# Fitting a helical minibinder to a DUF3347 protein

A tryptophan near the C-terminus of the target, a DUF3347 domain-containing protein, formed a greasy patch with a phenylalanine and two methionines. A 71-residue minibinder laid its third helix across this patch, while its first helix reached the target's tail and a positively charged rim. All structures and binding effects described here were computed, and none were measured.

Target sequence: MKTNRMNLSLLTISLSALLALTYCGDKSEEQPPEESNTNPVVTLDGTPAQNMITVMEMGVNALKNNSENPAAAAGELNSIMASYNITDIRDQARAAKEAGQGATDEEKNRFKALMEEYKTLATDVGGKDPAAFNAAHSEWSRLWSIN

Starting binder: SPEEEEAEKAVKKLIKEVEKALKEGDFERAEKALNIAEEIVKEMMKEGDPVWFMIDLYVSQLRWALNRRRQ

Predicted complex (target, then binder):
């Protein structure tokens, strides 16, 4: 049910022309004030389990490649979180598991290894500059957890 | 499994309680809830389901946040 008729309360609405197209399209206002991180959400082609592995690998690599630069590690985590809908991928993986289409044993083991590696790297990076790193790490950790 | 569902439900509630207690500055309440959540997560991780490793990541972050706030 699409009920996006918010601006019909304006007295000057010239509705006689193309009402269906007007409400069907993006009446899209400007997005909120732009931040440097307005990248479109990327859609991954794998199974939900494979997509979880892919995005967690990106997080591990963000920390591994920036182990001596906590601010850059944080920036890369923020970029990943802006580009990929982690909670949606996680929820799809849960739904797939409930439908009997869950991760293989190899995929489960791979993901657990990535999680352990991420924690080790995050401890090291956060120890070097907590103020630069912790906000991104906190949000990353929250998005992977249960809602 | 019913045991996993019950554990997830309990940990979800405990996490929300920790978050609320931290926001309110009630560090004793936060620590009590966090201790329980940590025990549940540690036990459930023995079964190897990846979901518990994801939950453990956030619970660990909450412990670190509590330690910082109590200084």
């Amino acid at each position: 049910m699409k009920t996006n008729r918010m601006n019909l309360s304006l007295l000057t609405i010239s509705l006689s022309a193309l009402l269906a197209l007007t409400y069907c399209g993006d009446k899209s206002e400007e997005q909120p004030p732009e931040e440097s991180n307005t990248n479109p959400v990327v859609t991954l082609d794998g199974t939900p389990a494979q997509n979880m592995i892919t995005v967690m690998e990106m997080g591990v690599n963000a920390l591994k490649n920036n182990s001596e630069n906590p601010a850059a590690a944080a920036g890369e985590l923020n970029s990943i979180m802006a580009s990929y809908n982690i909670t949606d991928i996680r929820d799809q993986a849960r739904a797939a598991k409930e439908a009997g289409q869950g991760a293989t044993d190899e995929e489960k083991n791979r993901f657990k290894a990535l999680m352990e590696e991420y924690k080790t790297l995050a401890t090291d990076v956060g120890g070097k500059d907590p103020a630069a790193f912790n906000a991104a790490h906190s949000e990353w950790s929250r998005l992977w957890s249960i809602n | 499994s019913p045991e996993e569902e019950e554990a997830e439900k309990a940990v979800k509630k405990l996490i929300k309680e920790v978050e609320k207690a931290l926001k309110e500055g009630d560090f004793e309440r936060a620590e009590k809830a966090l201790n329980i959540a940590e025990e549940i997560v540690k036990e459930m991780m023995k079964e190897g389901d990846p979901v518990w490793f994801m939950i453990d990541l956030y619970v660990s972050q909450l412990r670190w946040a509590l330690n910082r706030r109590r200084q």

Each candidate added two binder mutations to the running best, initially the starting design.

## The third helix and its leading loop

The first candidate was F53W/R69Q. Binder Phe53 rested against target Lys112, Met115 and Glu116, while Arg69 had no lasting partner. Predicted affinity increased, and both mutations were kept. Trp53 retained those contacts and hydrogen-bonded to Glu116, a plausible benefit of its indole NH, although R69Q may have contributed.

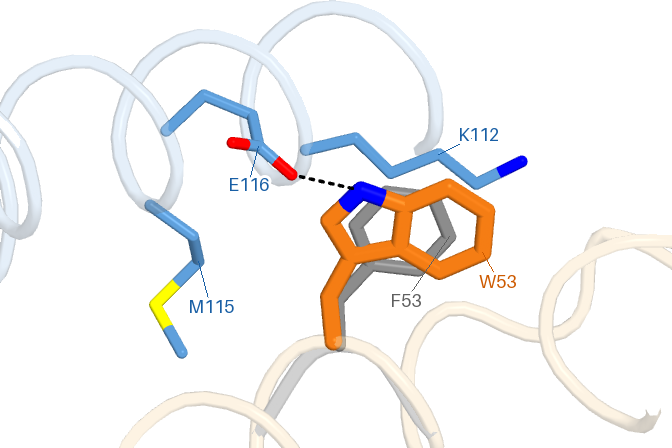
F53W beside target Lys112, Met115 and Glu116, with the old side chain gray, the new one orange and target residues blue. Here and below, any dashes link polar atoms that lie close in one sampled model; only those that persist from model to model count as bonds in the text.

I55S/W64M replaced residues that touched target Ile146 and Gly126, respectively. The pair lowered predicted affinity. Ser55 met target Ser145 and hydrogen-bonded to the Ile146 backbone, but Met64 found no steady contact and the binder shifted. The new bond probably could not repay the lost nonpolar packing.

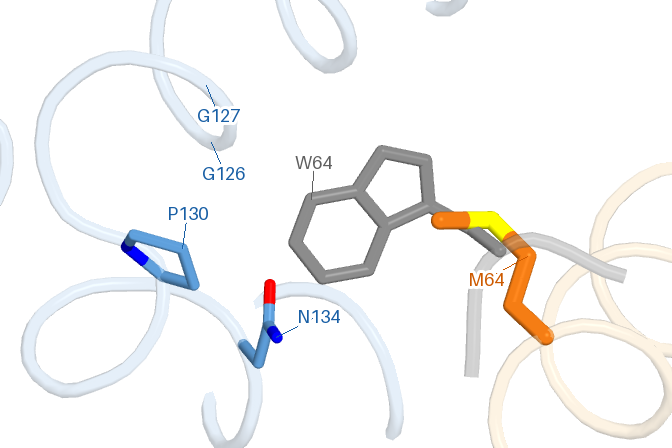
W64M near target Gly126, Pro130 and Asn134.

In G48E/S60A, the binder's loop residue Gly48 had made a backbone hydrogen bond to target Lys112, and Ser60 had grazed target Lys119. Predicted affinity fell sharply. Glu48 only brushed target Lys108, Ala60 had no stable partner, and binder Trp53 lost target Met115 and Glu116. A disturbed loop may have unsettled the adjoining helix.

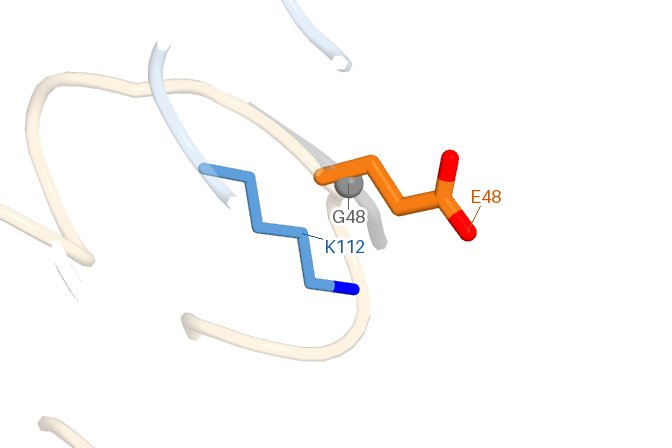
G48E with target Lys112.

M54F/R68Q altered the methionine lying in the target's greasy patch of Met52, Phe111, Met115 and Trp144, plus an arginine touching target Pro130. A large decrease in predicted affinity followed. The binder could not be placed reliably, so crowding by the rigid phenyl ring remained only a guess.

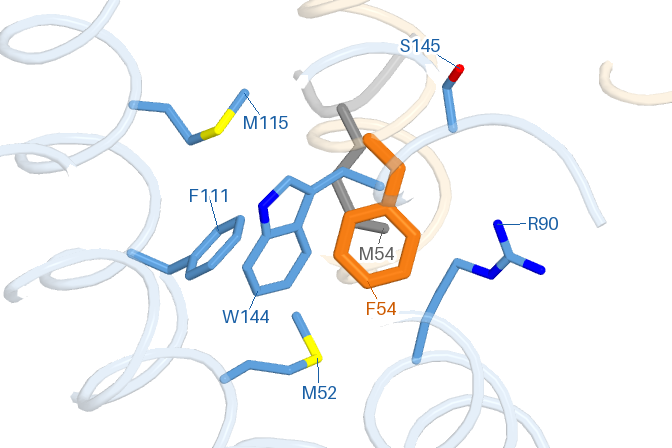
M54F among target Met52, Phe111, Met115 and Trp144.

M54G/Q61W changed the same methionine along with Gln61, which lay against target His137 and Ser138. Predicted affinity rose, making this the running best. Trp61 kept both neighbours, reached target Asn134 and hydrogen-bonded to Ser138, while Gly54 merely skimmed the patch. The binder shifted, and its Trp53 let go of target Glu116. Less bulk at one position and more at the other may have reseated the helix, but their effects could not be separated.

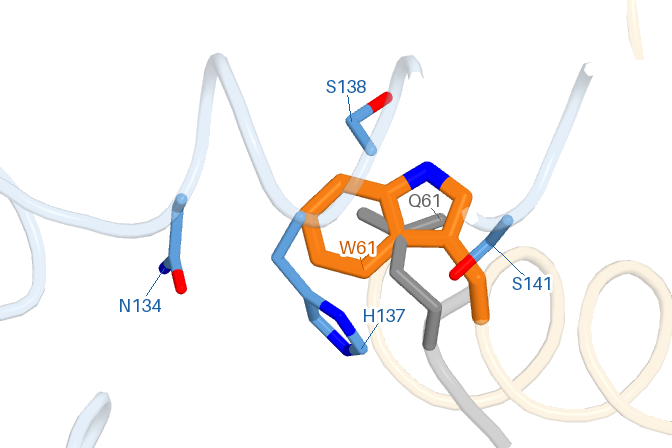
Q61W beside target Asn134, His137 and Ser138.

E4D/Y58S shortened a glutamate salt-bridged to target Lys97 and removed a ring lying across target Ser141, Arg142 and Ser145. Predicted affinity dropped steeply, and no dependable binding arrangement emerged. Serine probably could not cover the surface that tyrosine had, though the shorter acid may also have mattered.

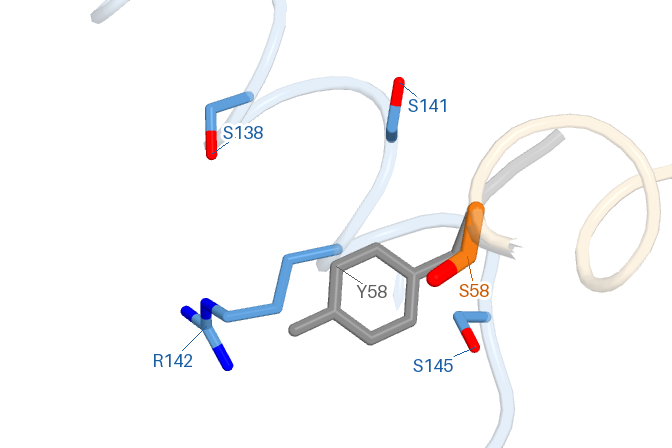
Y58S with target Ser141, Arg142 and Ser145.

W53S/W61N exchanged two tryptophans for small polar residues. Binder Trp53 had touched target Phe111, Lys112 and Met115, and Trp61 had covered target Asn134, His137 and Ser138. The result was much lower predicted affinity. Ser53 kept only Phe111, whereas Asn61 hydrogen-bonded to both His137 and Ser138. Hydrogen bonds apparently did not replace the broad ring surfaces.

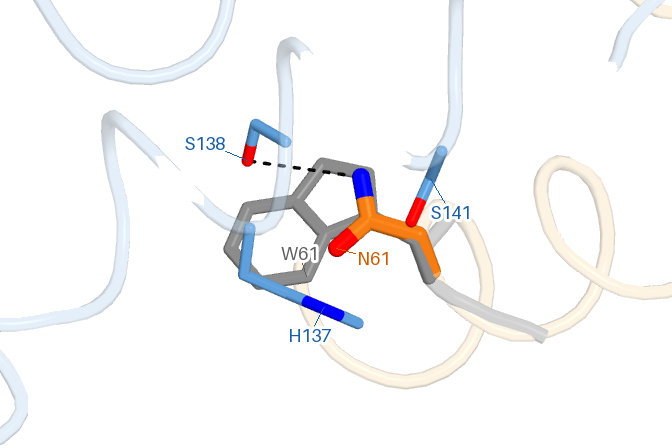
W61N near target His137, Ser138 and Ser141.

## The loop, the central patch and the charged rim

G48W/W53N changed binder Trp53 again, together with Gly48, which now grazed target Lys108. Predicted affinity held about level, and the running best stayed. Asn53 touched only target Phe111, but Trp48 leaned on target Ala103 and Lys108 and made a backbone hydrogen bond to Lys97. In the shifted complex, new loop contacts may have offset those lost at 53.

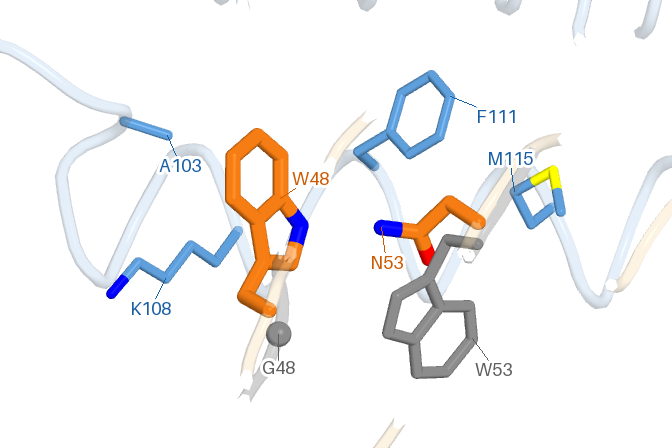
G48W/W53N with target Ala103, Lys108, Phe111 and Met115.

G54F/W61H replaced the glycine skimming the patch and the tryptophan spanning target Asn134, His137 and Ser138. Predicted affinity decreased greatly. Phe54 touched the whole patch, yet the binder moved and lost the salt bridge from its Glu4 to target Lys97. His61 gave up Asn134 and the hydrogen bond to Ser138. Filling the patch may have levered other contacts apart.

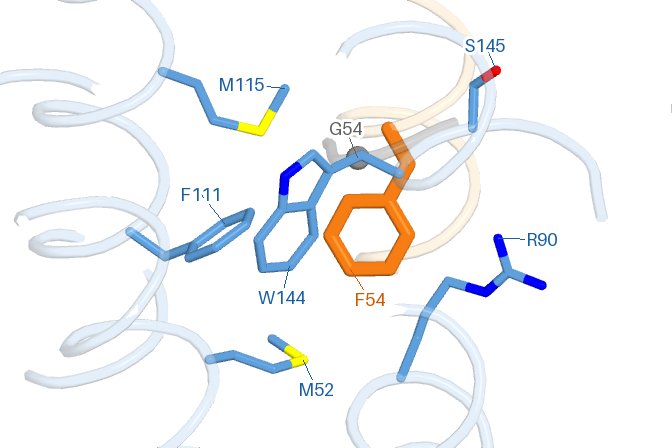
G54F among target Met52, Arg90, Phe111, Met115 and Trp144.

Before K12Q/D49Y, binder Lys12 lay against target Ile146 and Asn147, hydrogen-bonding to the latter's backbone, and Asp49 paired with target Lys97. These mutations brought a steep loss of predicted affinity. Gln12 bonded to the target's Ser145 backbone instead, and Tyr49 touched target Lys97, Gly102 and Ala103. Losing the salt bridge, the packing on the tail, or both was the likely cost.

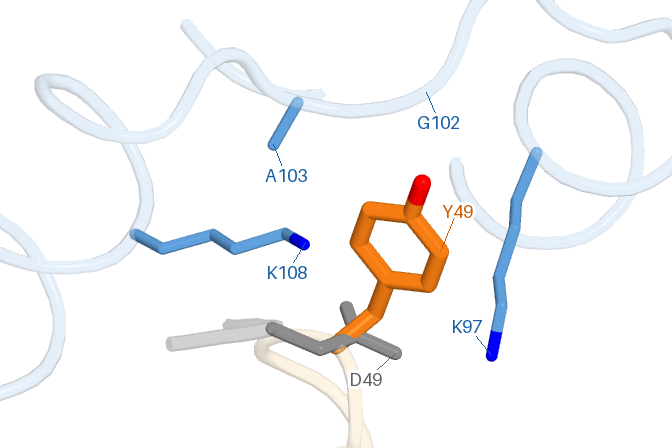
D49Y beside target Lys97, Gly102 and Ala103.

W53D/G54F changed neighbours: the tryptophan on target Phe111, Lys112 and Met115, and the glycine over the patch. Predicted affinity fell far below that of the running best. No trustworthy placement was available to explain why, though a charge beside nonpolar residues and a bulky ring at 54 were both plausible burdens.

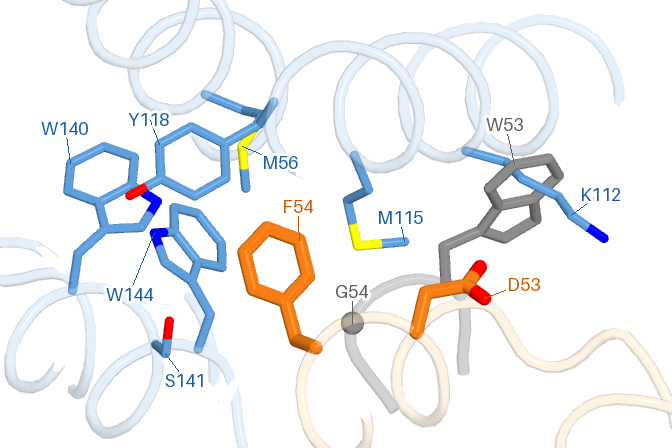
W53D/G54F near target Lys112, Met115, Tyr118 and Trp144.

E8L/V51Y replaced a glutamate salt-bridged to target Arg94 and a valine touching target Arg90, Ala93 and Arg94. Predicted affinity increased, and this candidate became the running best. Leu8 contacted Arg94 and target Ile146, Tyr51 lay against both arginines, and binder Glu5 took over the salt bridge as the binder shifted. Arginine offers an aliphatic stem and a flat head, so the pair may have improved packing without sacrificing charge pairing.

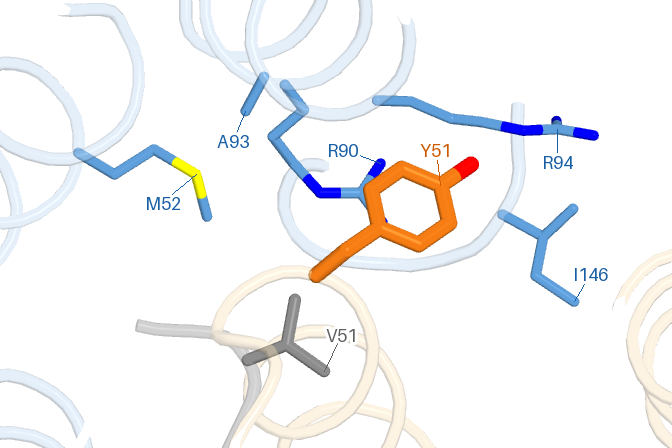
V51Y with target Arg90, Ala93 and Arg94.

## Along the third helix

Y51Q/W61Y altered the tyrosine on target Arg90 and Arg94 and the tryptophan on target Asn134, His137 and Ser138. There was a large drop in predicted affinity. Gln51 scarcely reached Arg94, and binder Glu5 lost its salt bridge. Tyr61 still touched His137 and Ser138 and hydrogen-bonded to Asn134, suggesting that at least some of the cost arose at the arginines.

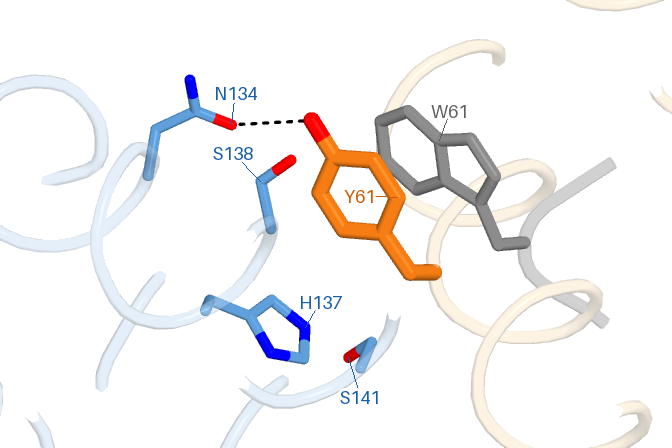
W61Y beside target Asn134, His137, Ser138 and Ser141.

Y51M/W61Q put flexible side chains at those same two contact points. Predicted affinity again decreased sharply. Met51 touched target Arg94 but not Arg90, Gln61 met target Ser138 and Ser141, and binder Leu8 and Val11 came away from target Ile146. The two rings may have helped hold the entire binder in register.

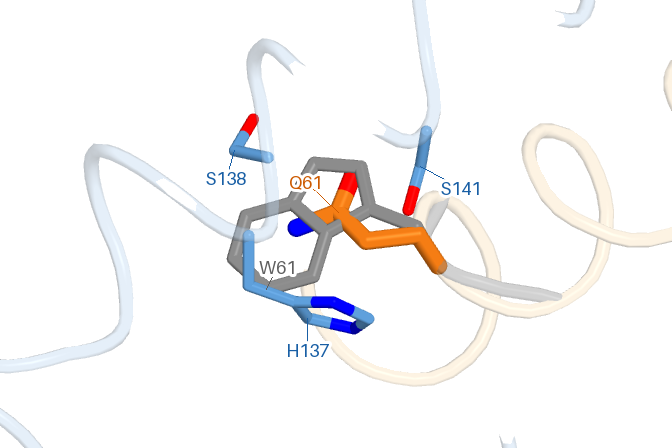
W61Q near target His137, Ser138 and Ser141.

P50V/Y51E changed the start of the helix, where Pro50 sat against target Met52, Ala103 and Phe111, and Tyr51 against the two arginines. Predicted affinity went down. Val50 traded Ala103 for target Lys108, while Glu51 formed a salt bridge with target Arg94 but left Arg90. That charge pair seemingly could not compensate for losing the aromatic ring, the rigid proline, or both.

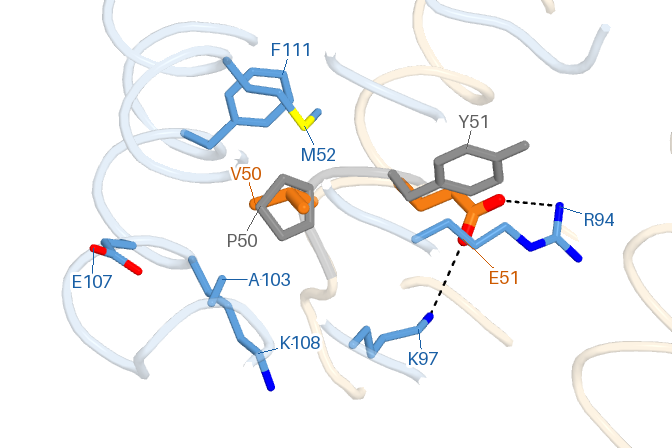
P50V/Y51E with target Met52, Arg94, Lys108 and Phe111.

## The first helix

V11M/L22Y enlarged a valine touching target Ile146 and a leucine with no regular target partner. Predicted affinity was essentially unchanged, and neither mutation was kept. Met11 still met Ile146 and Tyr22 found no steady contact. The binder shifted and its Glu4 paired with target Arg94, apparently with little net benefit.

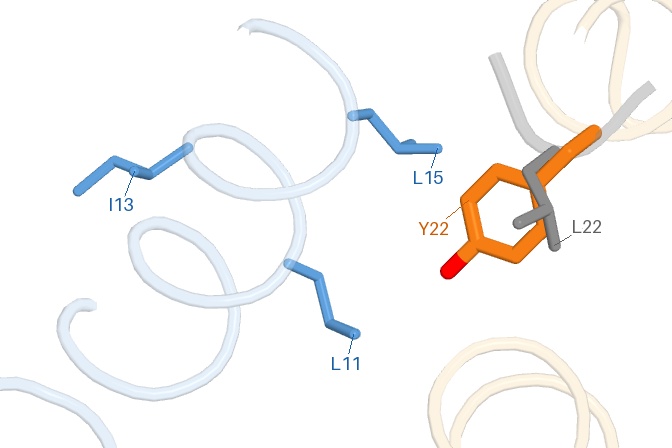
L22Y with target Leu11, Ile13 and Leu15.

## What this target wanted from a binder

The overall best was the E8L/V51Y candidate, which also carried F53W/R69Q and M54G/Q61W. Its predicted affinity was far above that of the start, and its interface was modelled with confidence.

Final binder: SPEEEEALKAVKKLIKEVEKALKEGDFERAEKALNIAEEIVKEMMKEGDPYWWGIDLYVSWLRWALNRQRQ

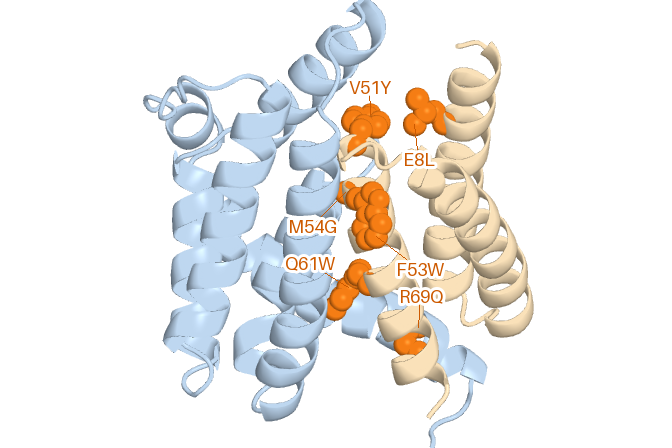
The final complex, with the target pale blue, the binder pale orange and side chains that differ from the start as orange spheres.

The predictions favored broad aromatic side chains along the binder's third helix: Tyr51 against target Arg90 and Arg94, Trp53 against target Phe111, Lys112 and Met115, Tyr58 across target Ser141, Arg142 and Ser145, and Trp61 over target Asn134, His137 and Ser138. Between them, Gly54 left room at the patch, Leu57 covered target Met115 and Trp144, and Ile55 made a backbone hydrogen bond with Trp144.

At the edges, the favored design placed nonpolar Leu8 and Val11 on target Ile146, with Lys12 holding the tail. Its acids met the target's positive charges: Glu4 and Asp49 with Lys97, Glu5 with Arg94, and Asp56 with Lys119.

The predictions argued against phenylalanine at binder position 54 and against replacing the aromatics at 51, 58 or 61. A small polar residue at 53 was tolerated only alongside Trp48. Because mutations always came in pairs, each of these single-position preferences remained an inference.